# Side-chain replacements in an antibody against a phosphopantetheine-binding protein

The target is a phosphopantetheine-binding protein from Xanthomonadaceae, possibly a single domain of it. The site is a largely acidic surface of loops and helices, and the binder is an antibody Fv. All structures and outcomes are computed, with effects on binding predicted from modelled interfaces rather than measured.

Target sequence: MSEDIGTIINSFIANYAGVPAESLADPDVRLDSLNIDSLGVVELLFDIEEKYAVHIDDPLQLKDLTLQELHAMVAELIERKAAEIPPAETIASAVSAGTAPAQV

Starting design: VH: QVQLQQPGSELVRPGASVKLSCKASGYTVTSLKMHWVKQRPGQGLEWIGNIWSKYNIINYNEKFKRKATLTVDTSSNTAYMELSSLTSEDSAVYFCTVDDDKYWGQGTSVTVSS VL: DVVMTQTPLSLPVSLGDQASISCRSSQSLLSSDGNSFLHWYLQKPGQSPKLLIYKASNRLSGVPDRFSGSGSGTDFTLKISRVEAEDLGVYFCSQDLKRKLTFGGGTKLEIK

In silico complex, binder last:
């Protein structure tokens, strides 16, 4: 978990889209603008769920997220999961990430 | 089936704030990404930002980041946009839209006047 | 930002004429899946914008077949084969390839 979540997620995306990682440098690119069919999107999101032991509701509804939004959503899910175990450092996980739109 | 209900007009004073509503019906307001769009008279359309509250996703156009605040009230199935420190530049029609801009509210005409 | 430039700004026509509206983007809107993320809207006076054409050339259900969209990448065209009175209003193109939505300045279709 010390590795950049966005880098790991983009490696999954690059694999399923059949594109070089360099083409994913723009965080504002939409997931549904990539060459991944609906099955590939579901499998991509299942791989993310398995990697981080999180649950993603309604995976087909997430295809219009940007790469940055997908990264932020996964980071949020990981932090929510960590908060179910109340360690001394949960204060850091309770802070809304400044780059993640976790506040609504 | 999907409908977005906005009030027709709001008259507000300079320097005040206004909270514009967008009431959703035919779907749960948290379940779709909602965009807010500004249109000044005789002008084009400007994107203000979006909110997808199911995933705690909120994005703002940098131009509006200090002007607009997007929220959702799940109990009333209503989205809100608050505009602060109003000036005459804020007089415009404001639309909410969902489902890849397929469904639009009818727009709220905000007039900033003494 | 992706800048969307529409021409003409005003398009006077007679009923039954063909109309053609151009939209150009400052960056390619072509995605790796082969779609261009360019959309066309009509806004009639006093109304909200209504989607006509999505992803450059796909007519939304219920839109008359006299409307057609074409183009790819950076150059796009909306055509109306026989203008009817209900087609009058302001036409906008938009892009949503990126998070920040941007719109063309509009083309007013009006009677000569």
């Amino acid at each position: 978990m010390s590795e950049d979540i966005g880098t790991i997620i983009n490696s999954f995306i690059a694999n399923y889209a059949g594109v070089p990682a360099e083409s994913l440098a723009d965080p504002d690119v939409r997931l549904d603008s990539l060459n991944i069919d609906s099955l590939g999107v579901v499998e991509l999101l299942f791989d993310i769920e398995e990697k981080y032991a999180v649950h993603i509701d309604d995976p087909l509804q997430l295809k219009d997220l940007t790469l940055q939004e997908l990264h932020a959503m996964v980071a949020e899910l990981i932090e929510r999961k960590a908060a179910e175990i109340p360690p001394a450092e949960t204060i850091a996980s309770a802070v809304s990430a400044g780059t993640a739109p976790a506040q609504v | 089936q999907v409908q977005l209900q906005q009030p027709g007009s709001e008259l507000v004073r300079p320097g005040a704030s206004v909270k514009l509503s967008c009431k959703a019906s035919g779907y749960t307001v948290t379940s779709l990404k909602m965009h807010w769009v500004k249109q000044r008279p005789g002008q084009g359309l400007e994107w203000i930002g979006n909110i997808w509250s199911k995933y705690n996703i909120i994005n703002y156009n940098e131009k509006f980041k200090r002007k607009a605040t997007l929220t959702v009230d799940t109990s009333s199935n209503t989205a809100y946009m608050e505009l602060s420190s109003l000036t005459s530049e804020d007089s415009a029609v404001y639309f909410c839209t969902v489902d890849d801009d397929k469904y639009w509210g009818q727009g709220t005409s905000v007039t900033v006047s003494s | 930002d992706v800048v969307m430039t529409q021409t003409p700004l005003s398009l006077p026509v007679s009923l039954g004429d063909q109309a053609s509206i151009s939209c150009r983007s400052s960056q390619s809107l072509l995605s790796s899946d082969g779609n261009s993320f360019l959309h066309w809207y009509l806004q009639k006076p006093g109304q909200s914008p209504k989607l006509l054409i999505y992803k450059a050339s796909n007519r939304l259900s219920g839109v008359p077949d006299r409307f057609s969209g074409s183009g790819s990448g950076t150059d796009f065209t909306l055509k109306i084969s026989r203008v009817e009175a209900e087609d009058l209003g302001v036409y906008f193109c938009s892009q949503d390839l990126k998070r920040k939505l941007t719109f063309g300045g509009g083309t007013k279709l009006e009677i000569k």

The site includes target loop residues D26, D28, R30, L62, D64 and L65, and helical residues D32, S33, Q61, E69, M73, E76 and R80. Numbering is sequential along each chain, with no antibody scheme applied. Each trial modifies the template, the best design up to that point, and is compared with it.

## Heavy-chain I58V

Heavy-chain I58V ranks level with the template, so I58 stays. The replacement trims a methyl group from a CDR-H2 side chain, and neither residue keeps a stable contact with the target.

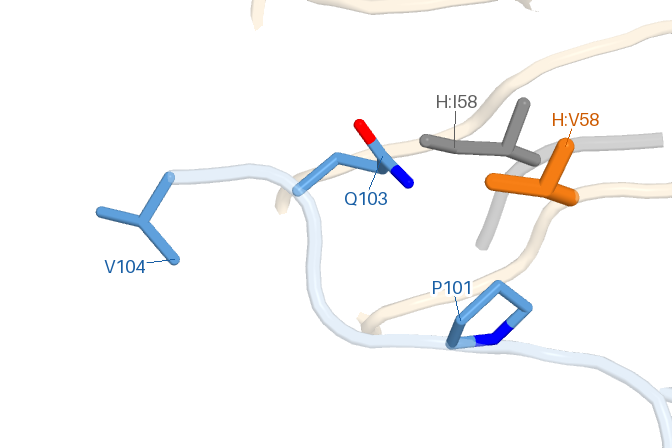
Heavy-chain I58V is shown with target P101, Q103 and V104, with the old side chain gray, the new one orange and target residues blue. The close-ups each come from a single predicted structure, whose polar contacts are dashed; the discussion ignores those that don't recur across predictions.

## Light-chain S31H

Light-chain S31H scores far below the template and is dropped. In CDR-L1, S31 rests against target S33, whereas the histidine variant cannot be placed reliably on the target. An imidazole ring may be too bulky for so close an approach.

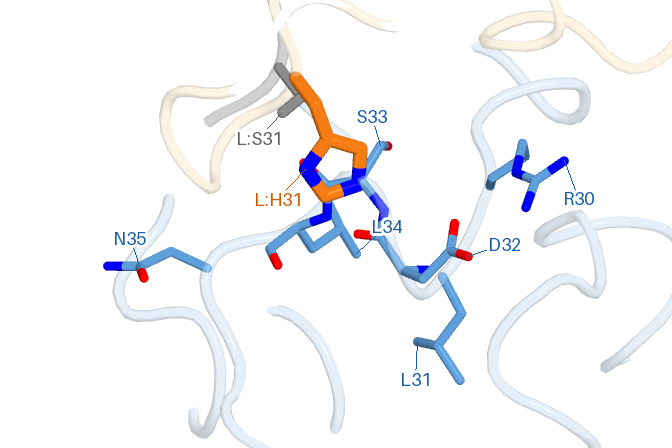
Light-chain S31H is overlaid on the template's pose beside target R30 through N35.

## Heavy-chain N56H

Heavy-chain N56H ranks higher and becomes the template. The CDR-H2 asparagine only grazes target E76, while histidine lies against both E76 and R80. Elsewhere, heavy-chain W52, I57 and N59 gain packing against target Q61, L65 and E69, respectively. The larger, polar ring plausibly bridges the gap to the charged helix surface and helps seat the whole loop.

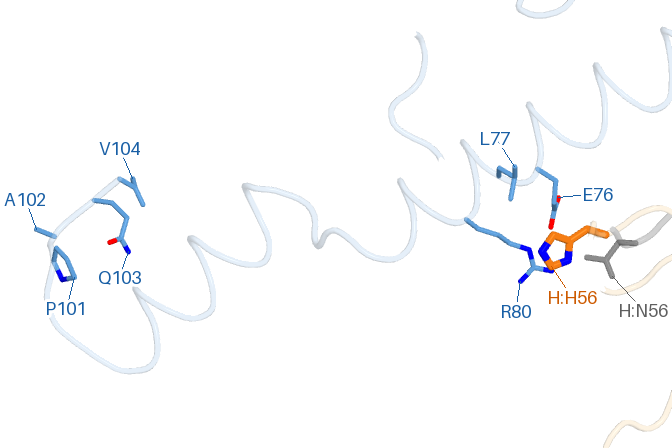
Heavy-chain N56H is shown with target residues including E76, L77 and R80.

## Heavy-chain H56D

The predicted effect of heavy-chain H56D is strongly negative, and H56 is retained. With aspartate in place of the ring that meets target E76 and R80, no dependable binding arrangement emerges. A carboxylate could in principle pair with R80, but its short reach and repulsion from E76 probably matter more.

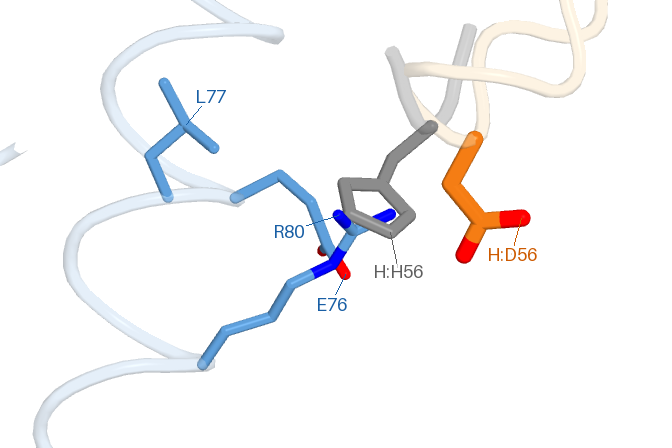
Heavy-chain H56D is shown with target E76, L77 and R80.

## Heavy-chain I57F

Heavy-chain I57F ranks lower, leaving the template unchanged. This CDR-H2 isoleucine sits against target L65 and E69, and the phenylalanine variant's position on the target is uncertain. Both side chains are hydrophobic, which suggests that the compact, branched shape fits better than a broad ring.

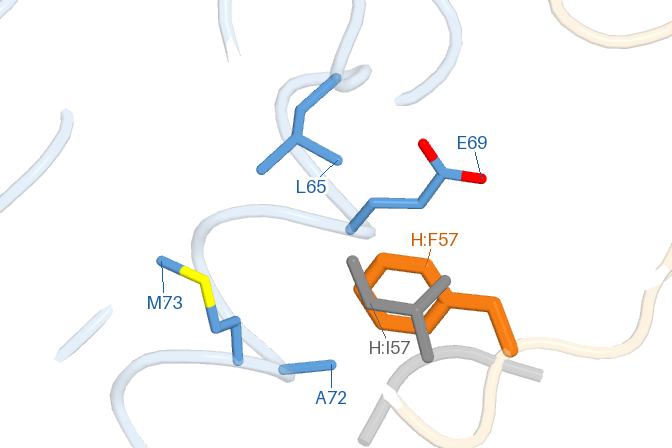
Heavy-chain I57F is shown with target L65, E69, A72 and M73.

## Heavy-chain K33R with light-chain L97F

Together, heavy-chain K33R and light-chain L97F score above the template, and both are carried forward. In CDR-H1, the template's K33 forms a salt bridge with target D64, while R33 pairs with E69. In CDR-L3, L97 brushes target D28, R30 and S33, and F97 brushes only R30.

The binder also shifts. Heavy-chain W52 moves from target Q61 and L62 to E69, heavy-chain I57 reaches target A72, and heavy-chain N59 hydrogen-bonds to target Q68. The salt bridge from heavy-chain K54 to target D58 is lost. Arginine's broad, charged tip suits this acidic patch, but this trial alone cannot divide the credit.

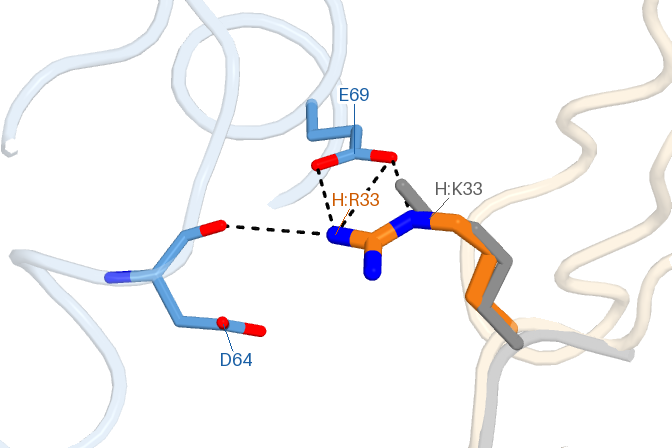
Heavy-chain K33R is shown with target D64 and E69, with the earlier binder overlaid on the new pose.

## Heavy-chain S31H

Heavy-chain S31H scores below the template and is not kept. Neither serine nor histidine at this CDR-H1 position engages the target consistently. On the other chain, light-chain D96 loses its salt bridge with target R30, and light-chain R99 loses its packing against the same residue. Any effect on the interface appears indirect.

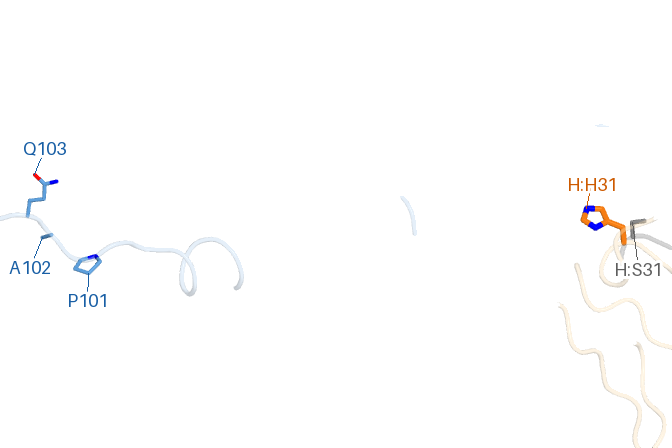
Heavy-chain S31H is shown with target P101, A102 and Q103.

## Heavy-chain S31L

Heavy-chain S31L ranks much lower, so serine again remains. Leucine finds no lasting target contact, and light-chain D96 and R99 lose the same contacts with target R30. The position may prefer a small side chain for the sake of loop shape, although the local contacts do not explain the penalty.

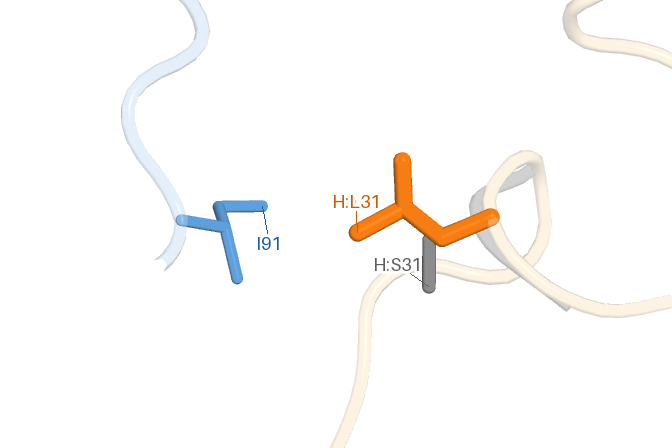
Heavy-chain S31L is shown with target I91, with the earlier binder overlaid on the new pose.

## Light-chain R99D

Light-chain R99D has a large negative predicted effect and is set aside. In CDR-L3, R99 lies against target R30 and T66 and hydrogen-bonds to the backbone of target D64. Aspartate would remove the like-charge pairing with R30, yet the variant yields no trustworthy complex. It lacks arginine's reach and hydrogen-bond donors, and it brings negative charge toward an already acidic surface, either of which could outweigh that relief.

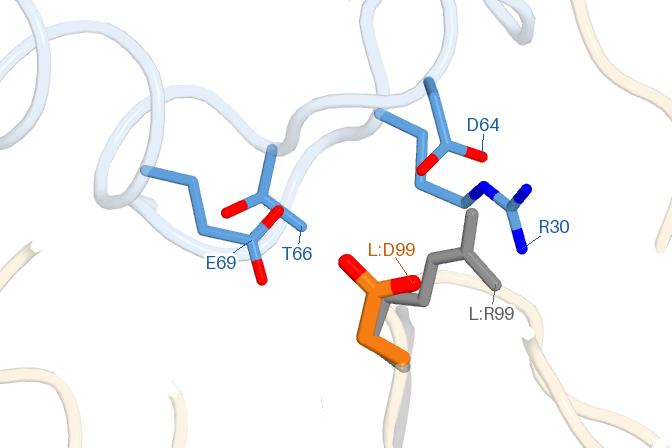
Light-chain R99D is overlaid on the template's pose beside target R30, D64, T66 and E69.

## Heavy-chain T28I and L32E

Heavy-chain T28I with L32E scores about the same as the template, and neither is adopted. Both CDR-H1 positions lack persistent target contacts before and after. The contacts of light-chain D96 and R99 with target R30 disappear here too, without a clear cost. Their loss alone therefore seems insufficient to explain the results at heavy-chain position 31.

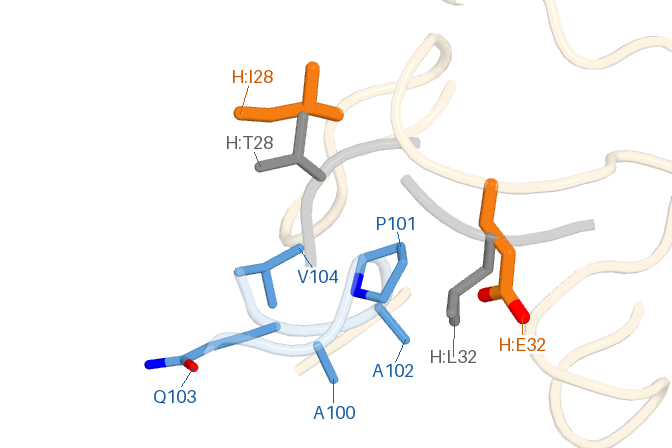
Heavy-chain T28I and L32E are shown with target A100 through V104.

## Heavy-chain T28L

The predicted effect of heavy-chain T28L is roughly neutral, and the template stands. Like threonine and isoleucine, leucine makes no sustained contact from this position, so its added hydrophobic surface apparently has nothing to bury against.

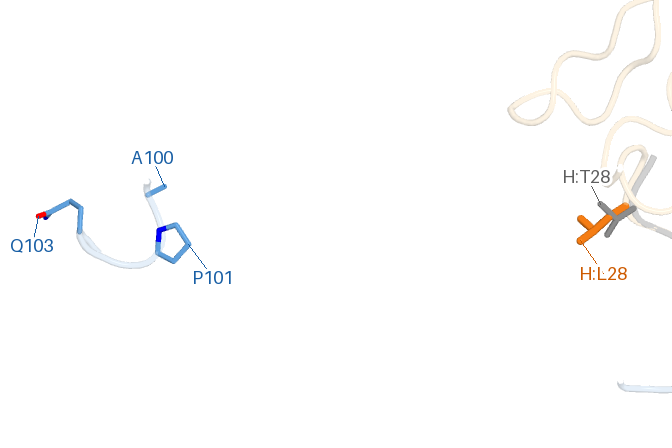
Heavy-chain T28L is shown with target A100, P101 and Q103.

## Heavy-chain S31I and N59Y

Combining heavy-chain S31I and N59Y gives a design that ranks far lower and is discarded. In the template, S31 has no regular target partner, while N59 in CDR-H2 hydrogen-bonds to target Q68. The variant's placement is too uncertain to assign contacts. Tyrosine may crowd the space beside Q68, but larger residues at position 31 have already scored below serine, so either replacement could be responsible.

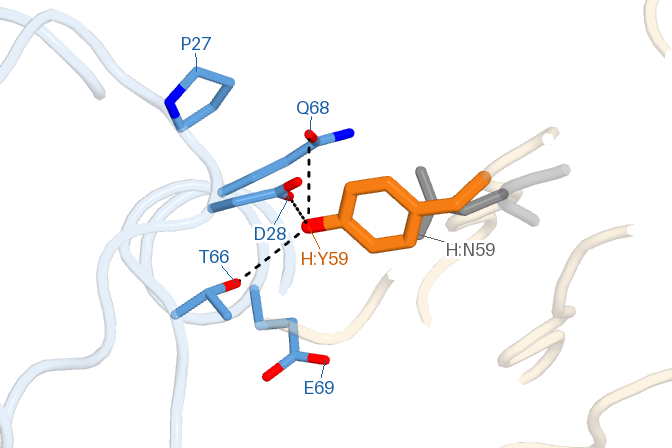
Heavy-chain N59Y is shown with target residues including T66, Q68 and E69.

## Light-chain K98L and R99L

Light-chain K98L with R99L scores well below the template, which keeps both basic residues. K98 forms a salt bridge with target D26 and lies against D28, while R99 meets target R30, T66 and the D64 backbone. The double-leucine variant has no well-defined position on the target. Leucine supplies neither charge nor side-chain hydrogen bonds, so it probably suits these polar loops poorly, though the individual effects are unresolved.

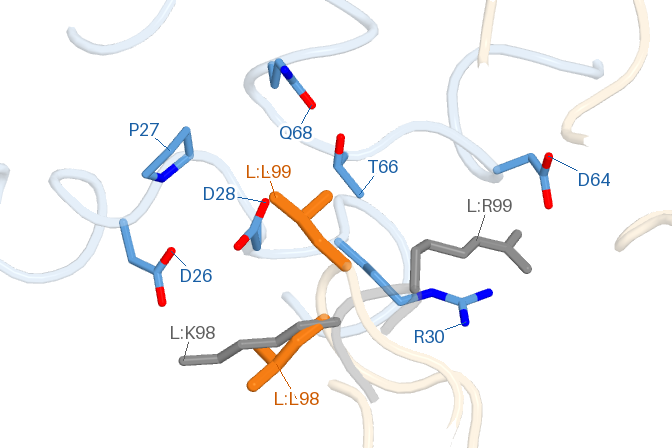
Light-chain K98L and R99L are overlaid on the template's pose beside target residues including D26, D28, R30 and D64.

## Heavy-chain N59H

Heavy-chain N59H ranks lower and is not carried forward. Histidine preserves asparagine's hydrogen bond to target Q68, but the binder shifts, bringing heavy-chain I57 against Q68 as well. These contacts give no clear reason for the drop. The ring may need a less favorable orientation of the binder to make the same bond.

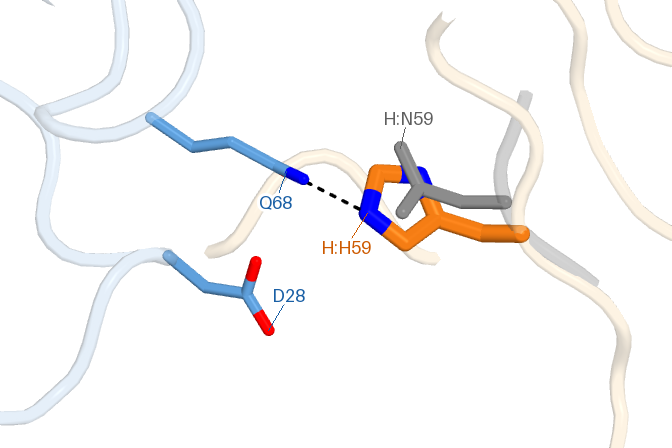
Heavy-chain N59H is shown with target D28 and Q68.

## Light-chain F97L

Light-chain F97L has a positive predicted effect, and this return to leucine becomes the template. Either residue makes only glancing contact with target R30, so the contacts do not account for the preference. The reversion does separate the earlier pair: the new template differs from the heavy-chain N56H design only by heavy-chain K33R, which points to the arginine as the source of that gain.

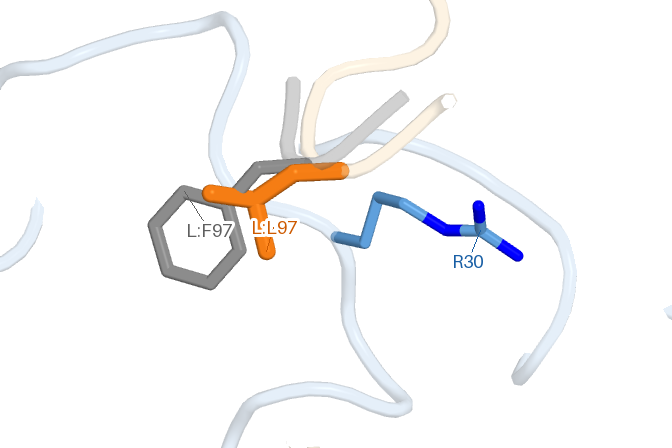
Light-chain F97L is shown with target R30.

## Light-chain S32F

Light-chain S32F ranks alongside the template and is not adopted. The CDR-L1 serine hydrogen-bonds to the backbone of target L34, whereas phenylalanine rests against L34 and N35. The new packing may roughly offset the lost bond, and there is evidently room for a ring here in the model.

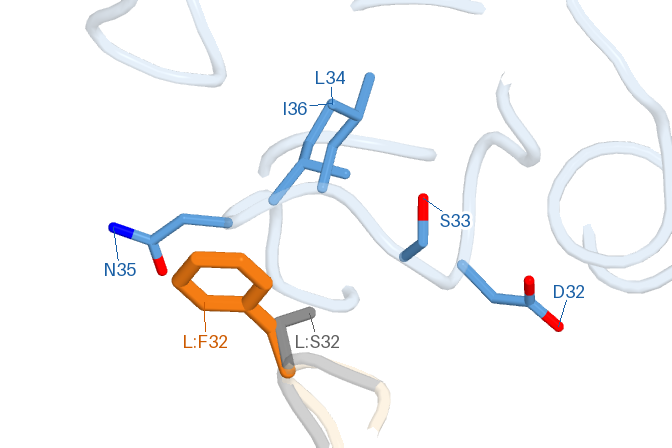
Light-chain S32F is shown with target D32 through I36.

## Heavy-chain I57R with light-chain F37L

Heavy-chain I57R with light-chain F37L scores far below the template, and both are dropped. Heavy-chain I57 contacts target E69 and A72, and light-chain F37, in CDR-L1, covers target R30 and D32. No reliable complex is obtained for the variant. Arginine might pair with E69 but gives up a compact hydrophobic shape, and leucine lacks the flat face that phenylalanine offers R30. Either change could explain the loss.

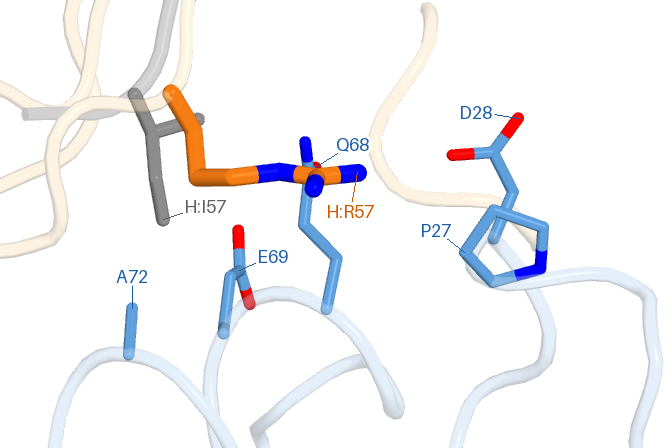
Heavy-chain I57R is overlaid on the template's pose beside target residues including Q68, E69 and A72.

## Light-chain S32G and L101R

Light-chain S32G with L101R ranks higher, and both enter the template. Serine's hydrogen bond to the target L34 backbone gives way to a backbone-to-backbone bond between G32 and target S33. Light-chain position 101, in CDR-L3, has no steady contact as either leucine or arginine.

As the binder shifts, heavy-chain W52 leaves target E69 and returns to Q61 and L62, and heavy-chain K54 regains its salt bridge with target D58. Heavy-chain Y55 loses packing against target A72 and E76. Glycine may let the backbones approach more easily, and arginine may add general attraction to the acidic target, but neither is tested alone.

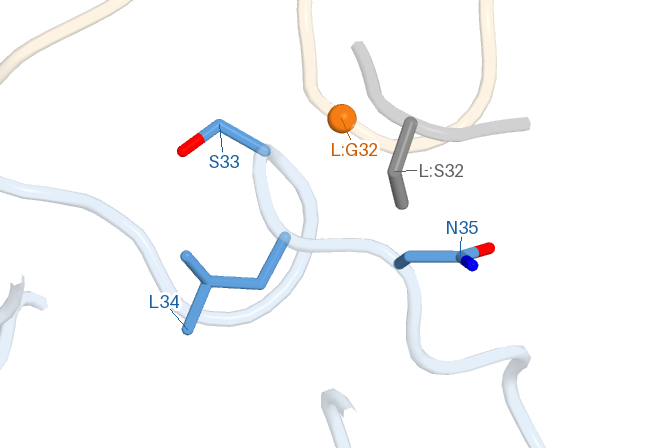
Light-chain S32G is shown with target S33, L34 and N35, with the earlier binder overlaid on the new pose.

## The overall best design

The best design carries heavy-chain K33R and N56H with light-chain S32G and L101R. It ranks far higher than the starting design, and its interface is predicted with confidence.

Final design: VH: QVQLQQPGSELVRPGASVKLSCKASGYTVTSLRMHWVKQRPGQGLEWIGNIWSKYHIINYNEKFKRKATLTVDTSSNTAYMELSSLTSEDSAVYFCTVDDDKYWGQGTSVTVSS VL: DVVMTQTPLSLPVSLGDQASISCRSSQSLLSGDGNSFLHWYLQKPGQSPKLLIYKASNRLSGVPDRFSGSGSGTDFTLKISRVEAEDLGVYFCSQDLKRKRTFGGGTKLEIK

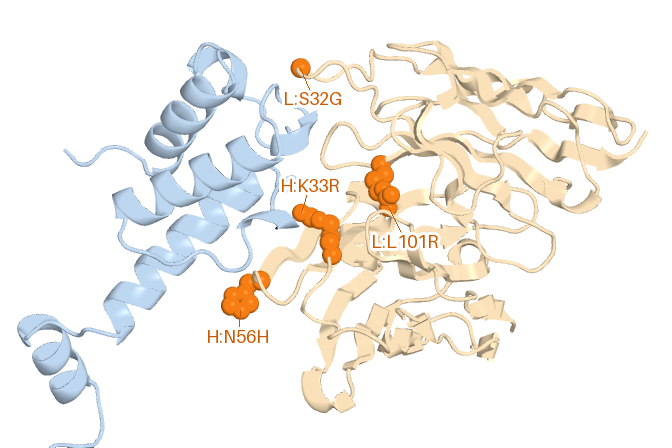
The final complex is shown with the target pale blue, the binder pale orange and side chains that differ from the start as orange spheres.

## What the predictions favor for this target

The predictions favor basic side chains opposite the target's carboxylates. In the final model, heavy-chain R33 bridges target D64 and E69, heavy-chain K54 pairs with target D58, and light-chain K98 and R99 pair with target D26 and D28, respectively. Acidic light-chain D96 complements target R30.

CDR-H2 supplies much of the shape fit. Aromatic heavy-chain W52 and Y55 cover the patch formed by target Q61, L62, L65 and M73, although neither is varied here. Heavy-chain position 56 favors histidine, which hydrogen-bonds to target E76 and R80. Beside target E69, compact isoleucine is preferred at heavy-chain 57 and a small amide at heavy-chain 59.

In CDR-L1, the predictions favor small light-chain S31 against target S33, and aromatic light-chain F37 remains over target R30, D32 and S33. Light-chain position 32 is more permissive, with glycine favored only in combination with light-chain R101.

The changes to avoid are aspartate at heavy-chain 56 or light-chain 99, joint removal of the charges at light-chain 98 and 99, and bulkier residues at heavy-chain 31, 57 and 59 or light-chain 31. Leucine is preferred to phenylalanine at light-chain 97, while the replacements tried at heavy-chain 28 and 58 offer no predicted gain.